Nanobody variants against a toxin from Enterobacterales

The surface this nanobody covers is a largely helical face of an Enterobacterales toxin, where arginines and lysines surround patches of valine, isoleucine and leucine. All structures and changes in binding described here are predicted, not measured.

The target, which may be one domain of the toxin: MATFQLTDEARQDIVDIRRFTLQKWGDAQSKSYLKRLQETLRTLADMPNLGKSRALDVAEGVLSFPYVSHMVYYQPGGKGIIILAILHQSRVPATHLATRL

The starting nanobody: EVQLVESGGGLVQPGGSLRLSCAASGFEKGYGWMSWVRQAPGKGLEWVAVIGSNSSFIDYVDSVKGRFTISRDNAKKSLYLQMNSLRAEDTAVYYCAREDFGESFVEDPDDLVRGQGTLVTVSS

Numbering runs sequentially along each chain and follows no antibody scheme. Residues belong to the binder unless assigned to the target. Each trial alters the incumbent, the best design so far, and is compared with it.

1. What happens with Phe101Arg and Gly102Lys in CDR3, the third binding loop? The variant is predicted to bind far worse, and the incumbent stays. Phe101 lies against target Ile14, Leu34, Leu37, Gln38 and Leu41, while Gly102 grazes target Phe4, Leu6 and Arg42. The variant cannot be placed reliably, perhaps because two long, positive side chains suit neither the greasy patch nor the nearby arginine.

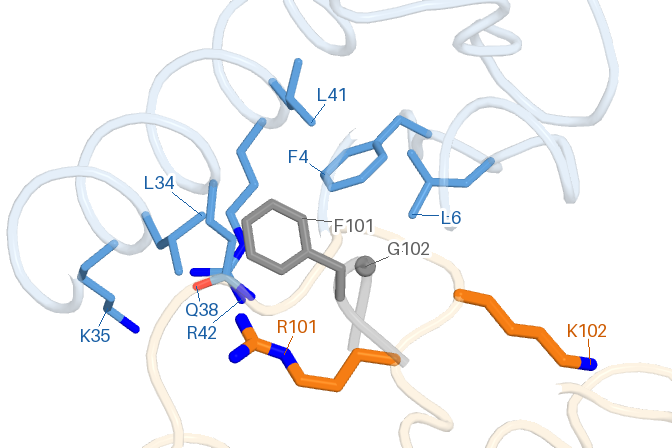
Phe101Arg and Gly102Lys overlaid on the earlier pose, with old side chains gray, new ones orange, and target residues including Leu34, Gln38 and Arg42 blue. Dashes in these pictures mark polar contacts in a single prediction; the description keeps to bonds found in a majority of the models.

2. How does shortening a CDR3 acid with Glu107Asp fare? It is predicted to boost binding and is carried forward. Glu107 pairs with target Arg18 and touches target Lys31, whereas Asp107, in a shifted pose, forms a salt bridge with target Arg42. Glu103 gains contacts with target Phe4 and Leu6, which may help offset Phe105 leaving target Leu34 and Lys35.

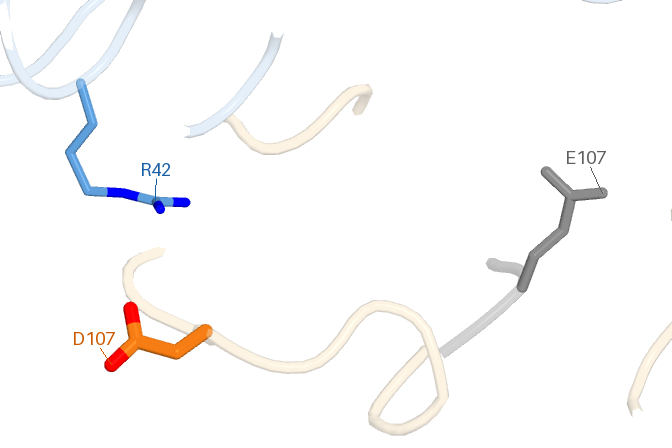
Glu107Asp in the new pose, with target Arg42.

3. What about Lys29Phe in CDR1 with Glu99Asp in CDR3? This is expected to be a far weaker binder and is dropped. Lys29 has no lasting contact, but Glu99 forms a salt bridge with target Arg18. No dependable pose emerges afterward. The shorter acid may fall short of its partner, though neither replacement is tested alone.

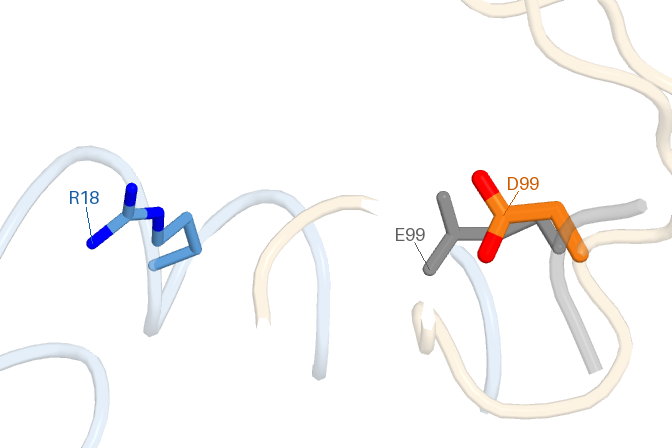
Glu99Asp with target Arg18.

4. What does Gly102Tyr do by itself in CDR3? It is expected to hurt binding greatly, so glycine stays. Gly102 just brushes target Phe4, Gln38 and Arg42, and tyrosine leaves the pose uncertain. The loop probably needs glycine's small size or backbone freedom here.

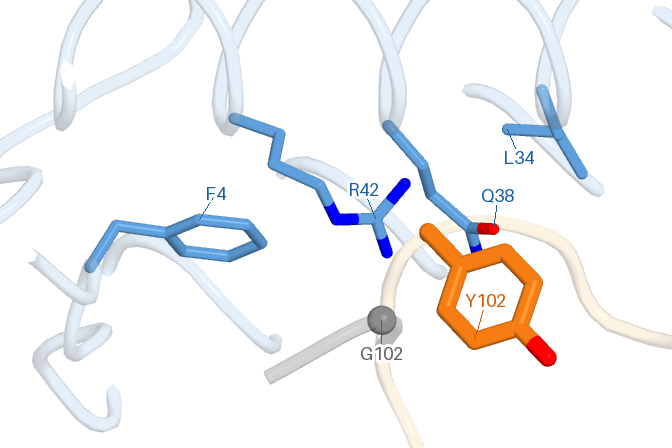
Gly102Tyr overlaid on the earlier pose, with target Phe4, Leu34, Gln38 and Arg42.

5. How do Asp59Glu in CDR2 and Glu103Val in CDR3 perform together? They are predicted to diminish binding sharply and are discarded. The pose changes, yet position 59 keeps its salt bridge to target Arg19. Val103 retains none of Glu103's contacts: packing against target Phe4 and Leu6, a hydrogen bond to that leucine's backbone, and a salt bridge with target Arg11. That loss seems the likelier cause.

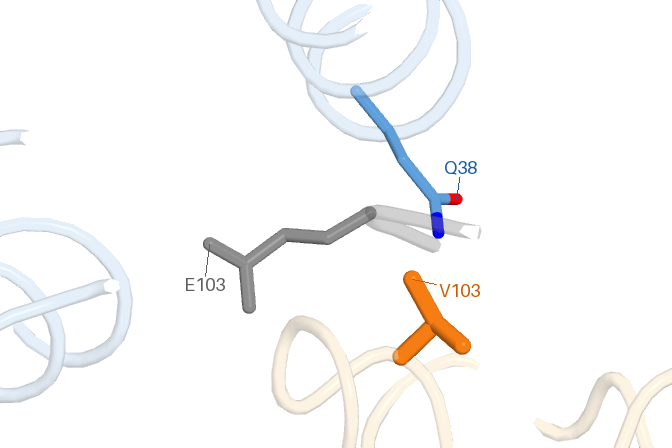
Glu103Val in the new pose, with target Gln38.

6. What follows from Glu99Asp and Phe101Leu in CDR3? The variant is predicted to bind much worse and is set aside. In the incumbent, Glu99 pairs with target Arg18 and Phe101 rests on target Leu6, Arg11, Ile14 and Val15. With both side chains smaller, no trustworthy pose appears, and either replacement could be responsible.

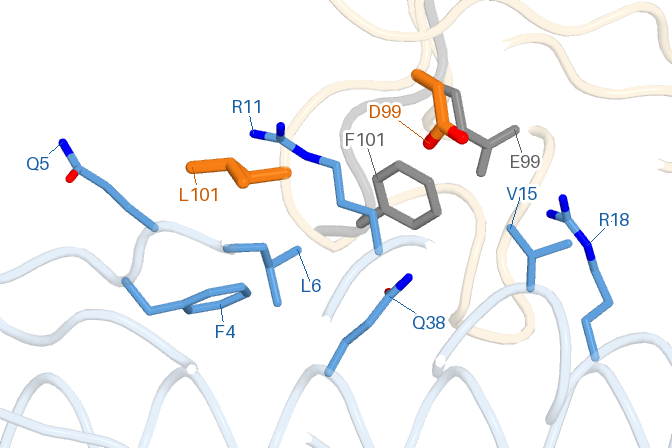
Glu99Asp and Phe101Leu overlaid on the earlier pose, with target residues including Leu6, Arg11, Val15 and Arg18.

7. What if Asp107Asn removes a charge from CDR3? A weaker binder is expected, so Asp107 remains. The salt bridge to target Arg42 gives way to a backbone hydrogen bond with target Lys31. Phe105 gains packing, while Trp33 and Glu103 lose some. The lost bridge may contribute, but so may this wider rearrangement.

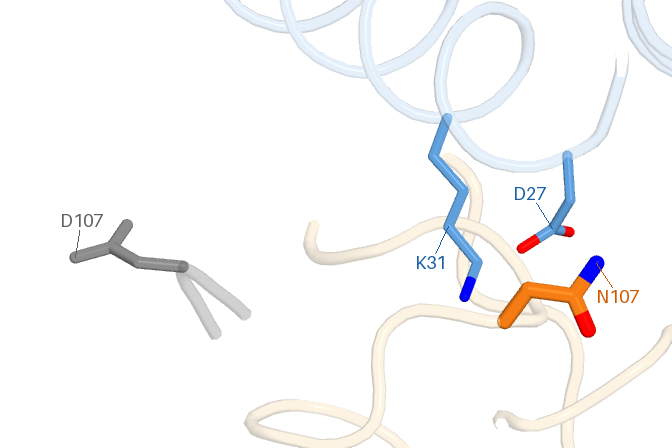
Asp107Asn in the new pose, with target Asp27 and Lys31.

8. How does CDR3 respond to Phe101Glu? The replacement is predicted to diminish binding severely and is not kept. The ring covers target Leu6, Arg11, Ile14 and Val15, whereas glutamate yields no reliable pose. Burying a charge on this mostly nonpolar patch probably costs more than the arginine could repay.

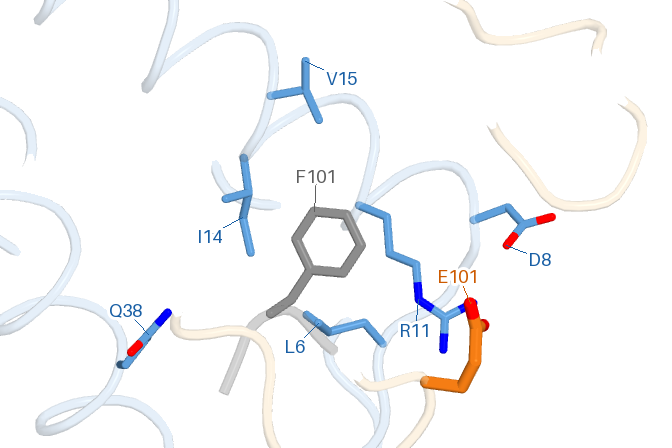
Phe101Glu overlaid on the earlier pose, with target residues including Leu6, Arg11, Ile14 and Val15.

9. What comes of Glu28Thr in CDR1 and Gly52Asn in CDR2? The pair is expected to help binding, and both join the incumbent. Neither position touches the target consistently before or after, so the contacts do not explain the gain.

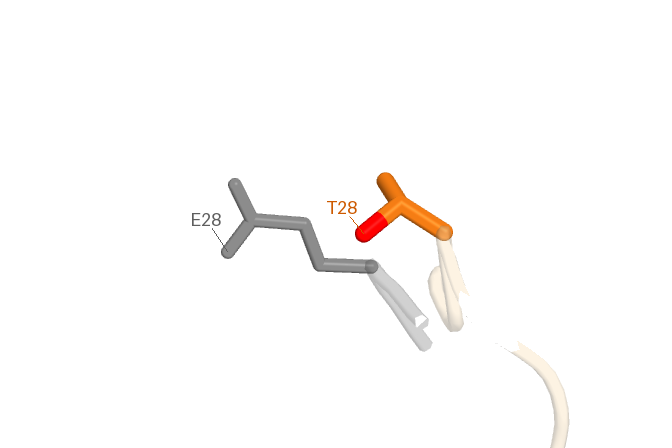
Glu28Thr in the new pose, with no target residue near enough to draw.

10. What is the effect of Glu103Leu alone in CDR3? The variant is predicted to bind far worse and is rejected. Glu103 pairs with target Arg11 and hydrogen-bonds to the backbone of target Leu6. Leucine can do neither, and its pose is unresolved, suggesting that greasy bulk cannot substitute for these polar links.

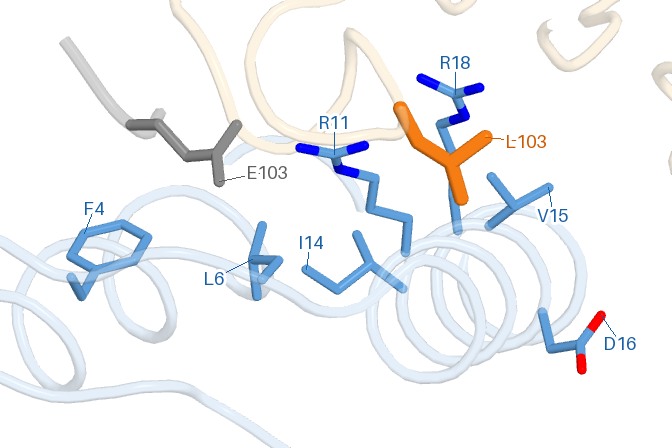
Glu103Leu overlaid on the earlier pose, with target residues including Phe4, Leu6 and Arg11.

11. Where do Glu99Met and Gly102Tyr in CDR3 lead? They are expected to hurt binding badly, leaving the incumbent in place. Glu99 pairs with target Arg18, and Gly102 now makes a backbone hydrogen bond to target Arg42. The variant has no convincing pose. Tyrosine alone has a similar effect in trial 4, so methionine's share is unknown.

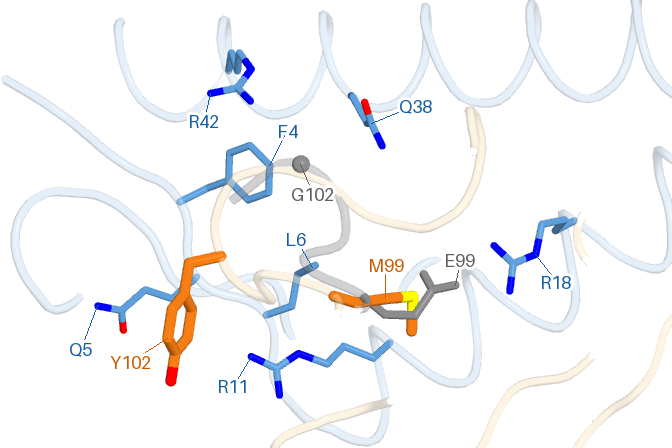
Glu99Met and Gly102Tyr overlaid on the earlier pose, with target residues including Phe4, Arg18 and Arg42.

12. What about Lys29Phe in CDR1 with Asp107Ile in CDR3? This is expected to be a stronger binder and becomes the incumbent. Asp107 has by now no steady partner, whereas Ile107, in a shifted pose, nestles against target Lys31, Leu34, Lys35 and Gln38. Ser104 also gains a hydrogen bond to target Gln38. Isoleucine plausibly suits the leucine and the lysines' hydrocarbon stems. Position 29 makes no lasting contact either way, though its contribution cannot be excluded.

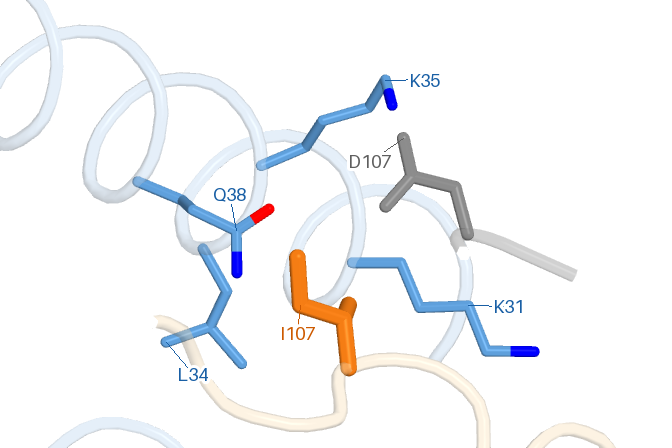
Asp107Ile in the new pose, with target Lys31, Leu34, Lys35 and Gln38.

13. How do Phe101Leu and Glu103Asp fare in CDR3? The variant is predicted to bind worse and is dropped. Leu101 still touches target Arg11 but lacks Phe101's backbone hydrogen bond to it, and position 103 still meets target Thr3. The smaller side chains may fit less well, but new hydrogen bonds form elsewhere, so the contacts give only a partial explanation.

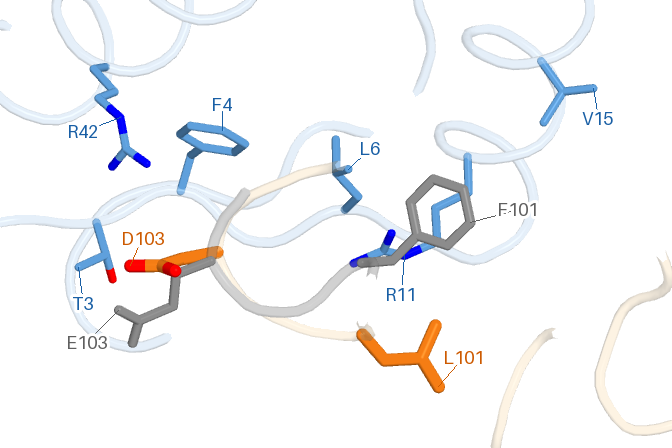
Phe101Leu and Glu103Asp with target residues including Thr3, Phe4 and Arg11.

14. What do Phe57Trp and Asp59Asn do in CDR2? Predicted binding is about the same, and the incumbent stands. Trp57 keeps the packing against target Gln12 and Val15 and adds a hydrogen bond to that glutamine. Asn59 hydrogen-bonds to target Asp16 and Arg19, replacing a like-charge encounter with the first and a salt bridge with the second. Gains and losses may cancel.

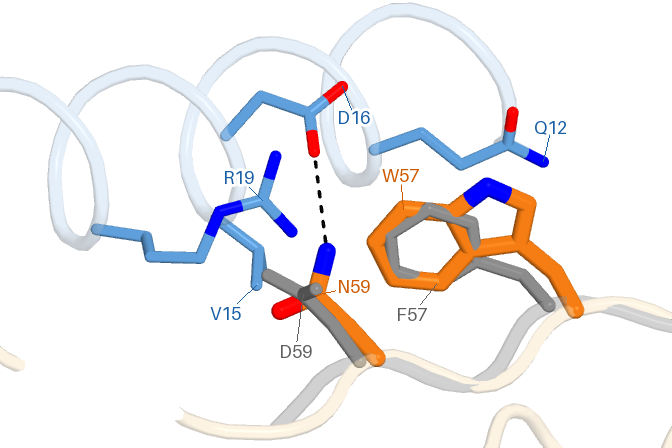
Phe57Trp and Asp59Asn with target Gln12, Val15, Asp16 and Arg19.

15. What happens with Asp59Tyr in CDR2 and Glu103Ala in CDR3? They are predicted to diminish binding, and neither is kept. Tyr59 still lies against target Val15 and Arg19 but forms no salt bridge. Ala103 loses target Thr3 and only skims target Phe4. Glu99's bridge to target Arg18 also disappears, so reduced charge pairing may be the cause.

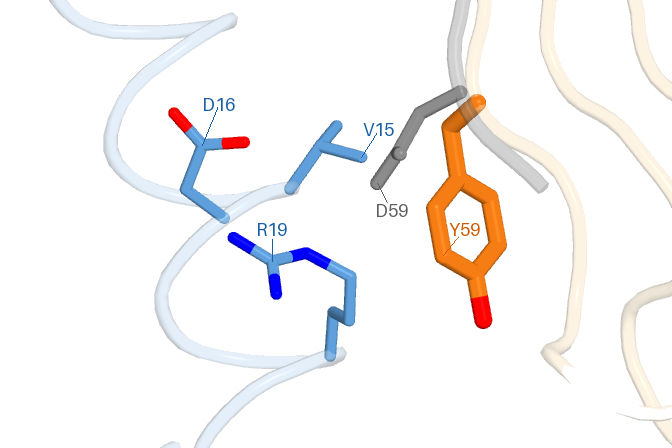
Asp59Tyr with target Val15, Asp16 and Arg19.

16. What results from Asp59Gly in CDR2 and Asp108Asn in CDR3? Binding is expected to change little, so the incumbent remains. Gly59 loses the salt bridge to target Arg19. Position 108 trades its bridge with target Lys31 for a hydrogen bond to that residue's backbone and contact with target Leu34. The pose shifts, and new packing of framework Trp47 against target Val15 and Arg19 may compensate.

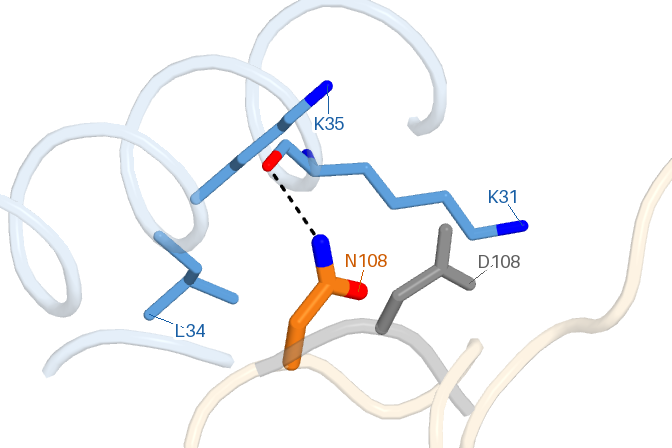
Asp108Asn in the new pose, with target Lys31, Leu34 and Lys35.

17. What does Phe57Pro do in CDR2? The variant is predicted to bind about equally well and is not adopted. Proline gives up the ring's contacts with target Gln12 and Val15. Neighbouring Ile58 gains packing and a backbone hydrogen bond with target Gln12, perhaps making up the difference.

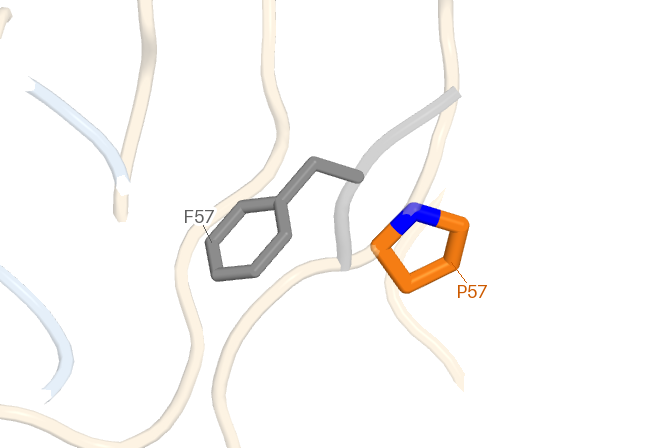
Phe57Pro in the new pose, with no target residue near enough to draw.

The best design overall comes from trial 12. It carries Glu28Thr, Lys29Phe, Gly52Asn and Glu107Ile relative to the start and is predicted to bind far better than that design.

Its sequence: EVQLVESGGGLVQPGGSLRLSCAASGFTFGYGWMSWVRQAPGKGLEWVAVINSNSSFIDYVDSVKGRFTISRDNAKKSLYLQMNSLRAEDTAVYYCAREDFGESFVIDPDDLVRGQGTLVTVSS

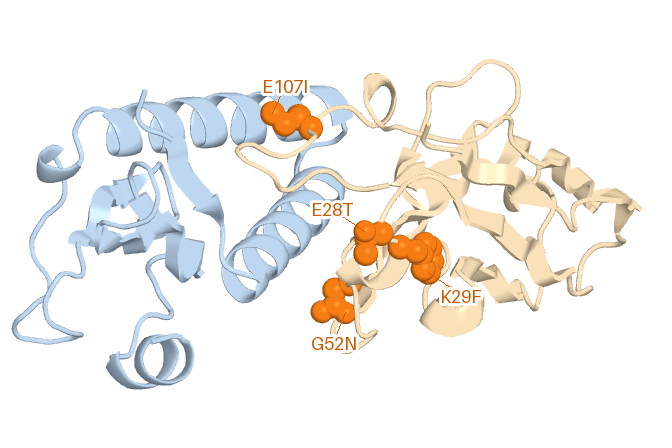
The whole final complex, with the target pale blue, the binder pale orange, and side chains that differ from the start as orange spheres.

What does this target want from a binder? The predictions favor a CDR3 that combines nonpolar packing with well-placed acids. Phe101 rests on target Arg11, Phe105 and Ile107 cover the area around target Leu34 and Gln38, and Glu99 and Asp108 pair with target Arg18 and Lys31, respectively. Outside that loop, Trp33 and Trp47 add aromatic packing, though neither is varied here. Phe57 and Asp59 cover target Val15 but appear more tolerant of change, as does Asp108.

The predictions also favor keeping phenylalanine at 101, glycine at 102 and glutamate at 103. Glutamate looks safest at 99 too, although it is only ever replaced alongside another residue. They argue against a charge at 101, bulk at 102 and a nonpolar side chain at 103.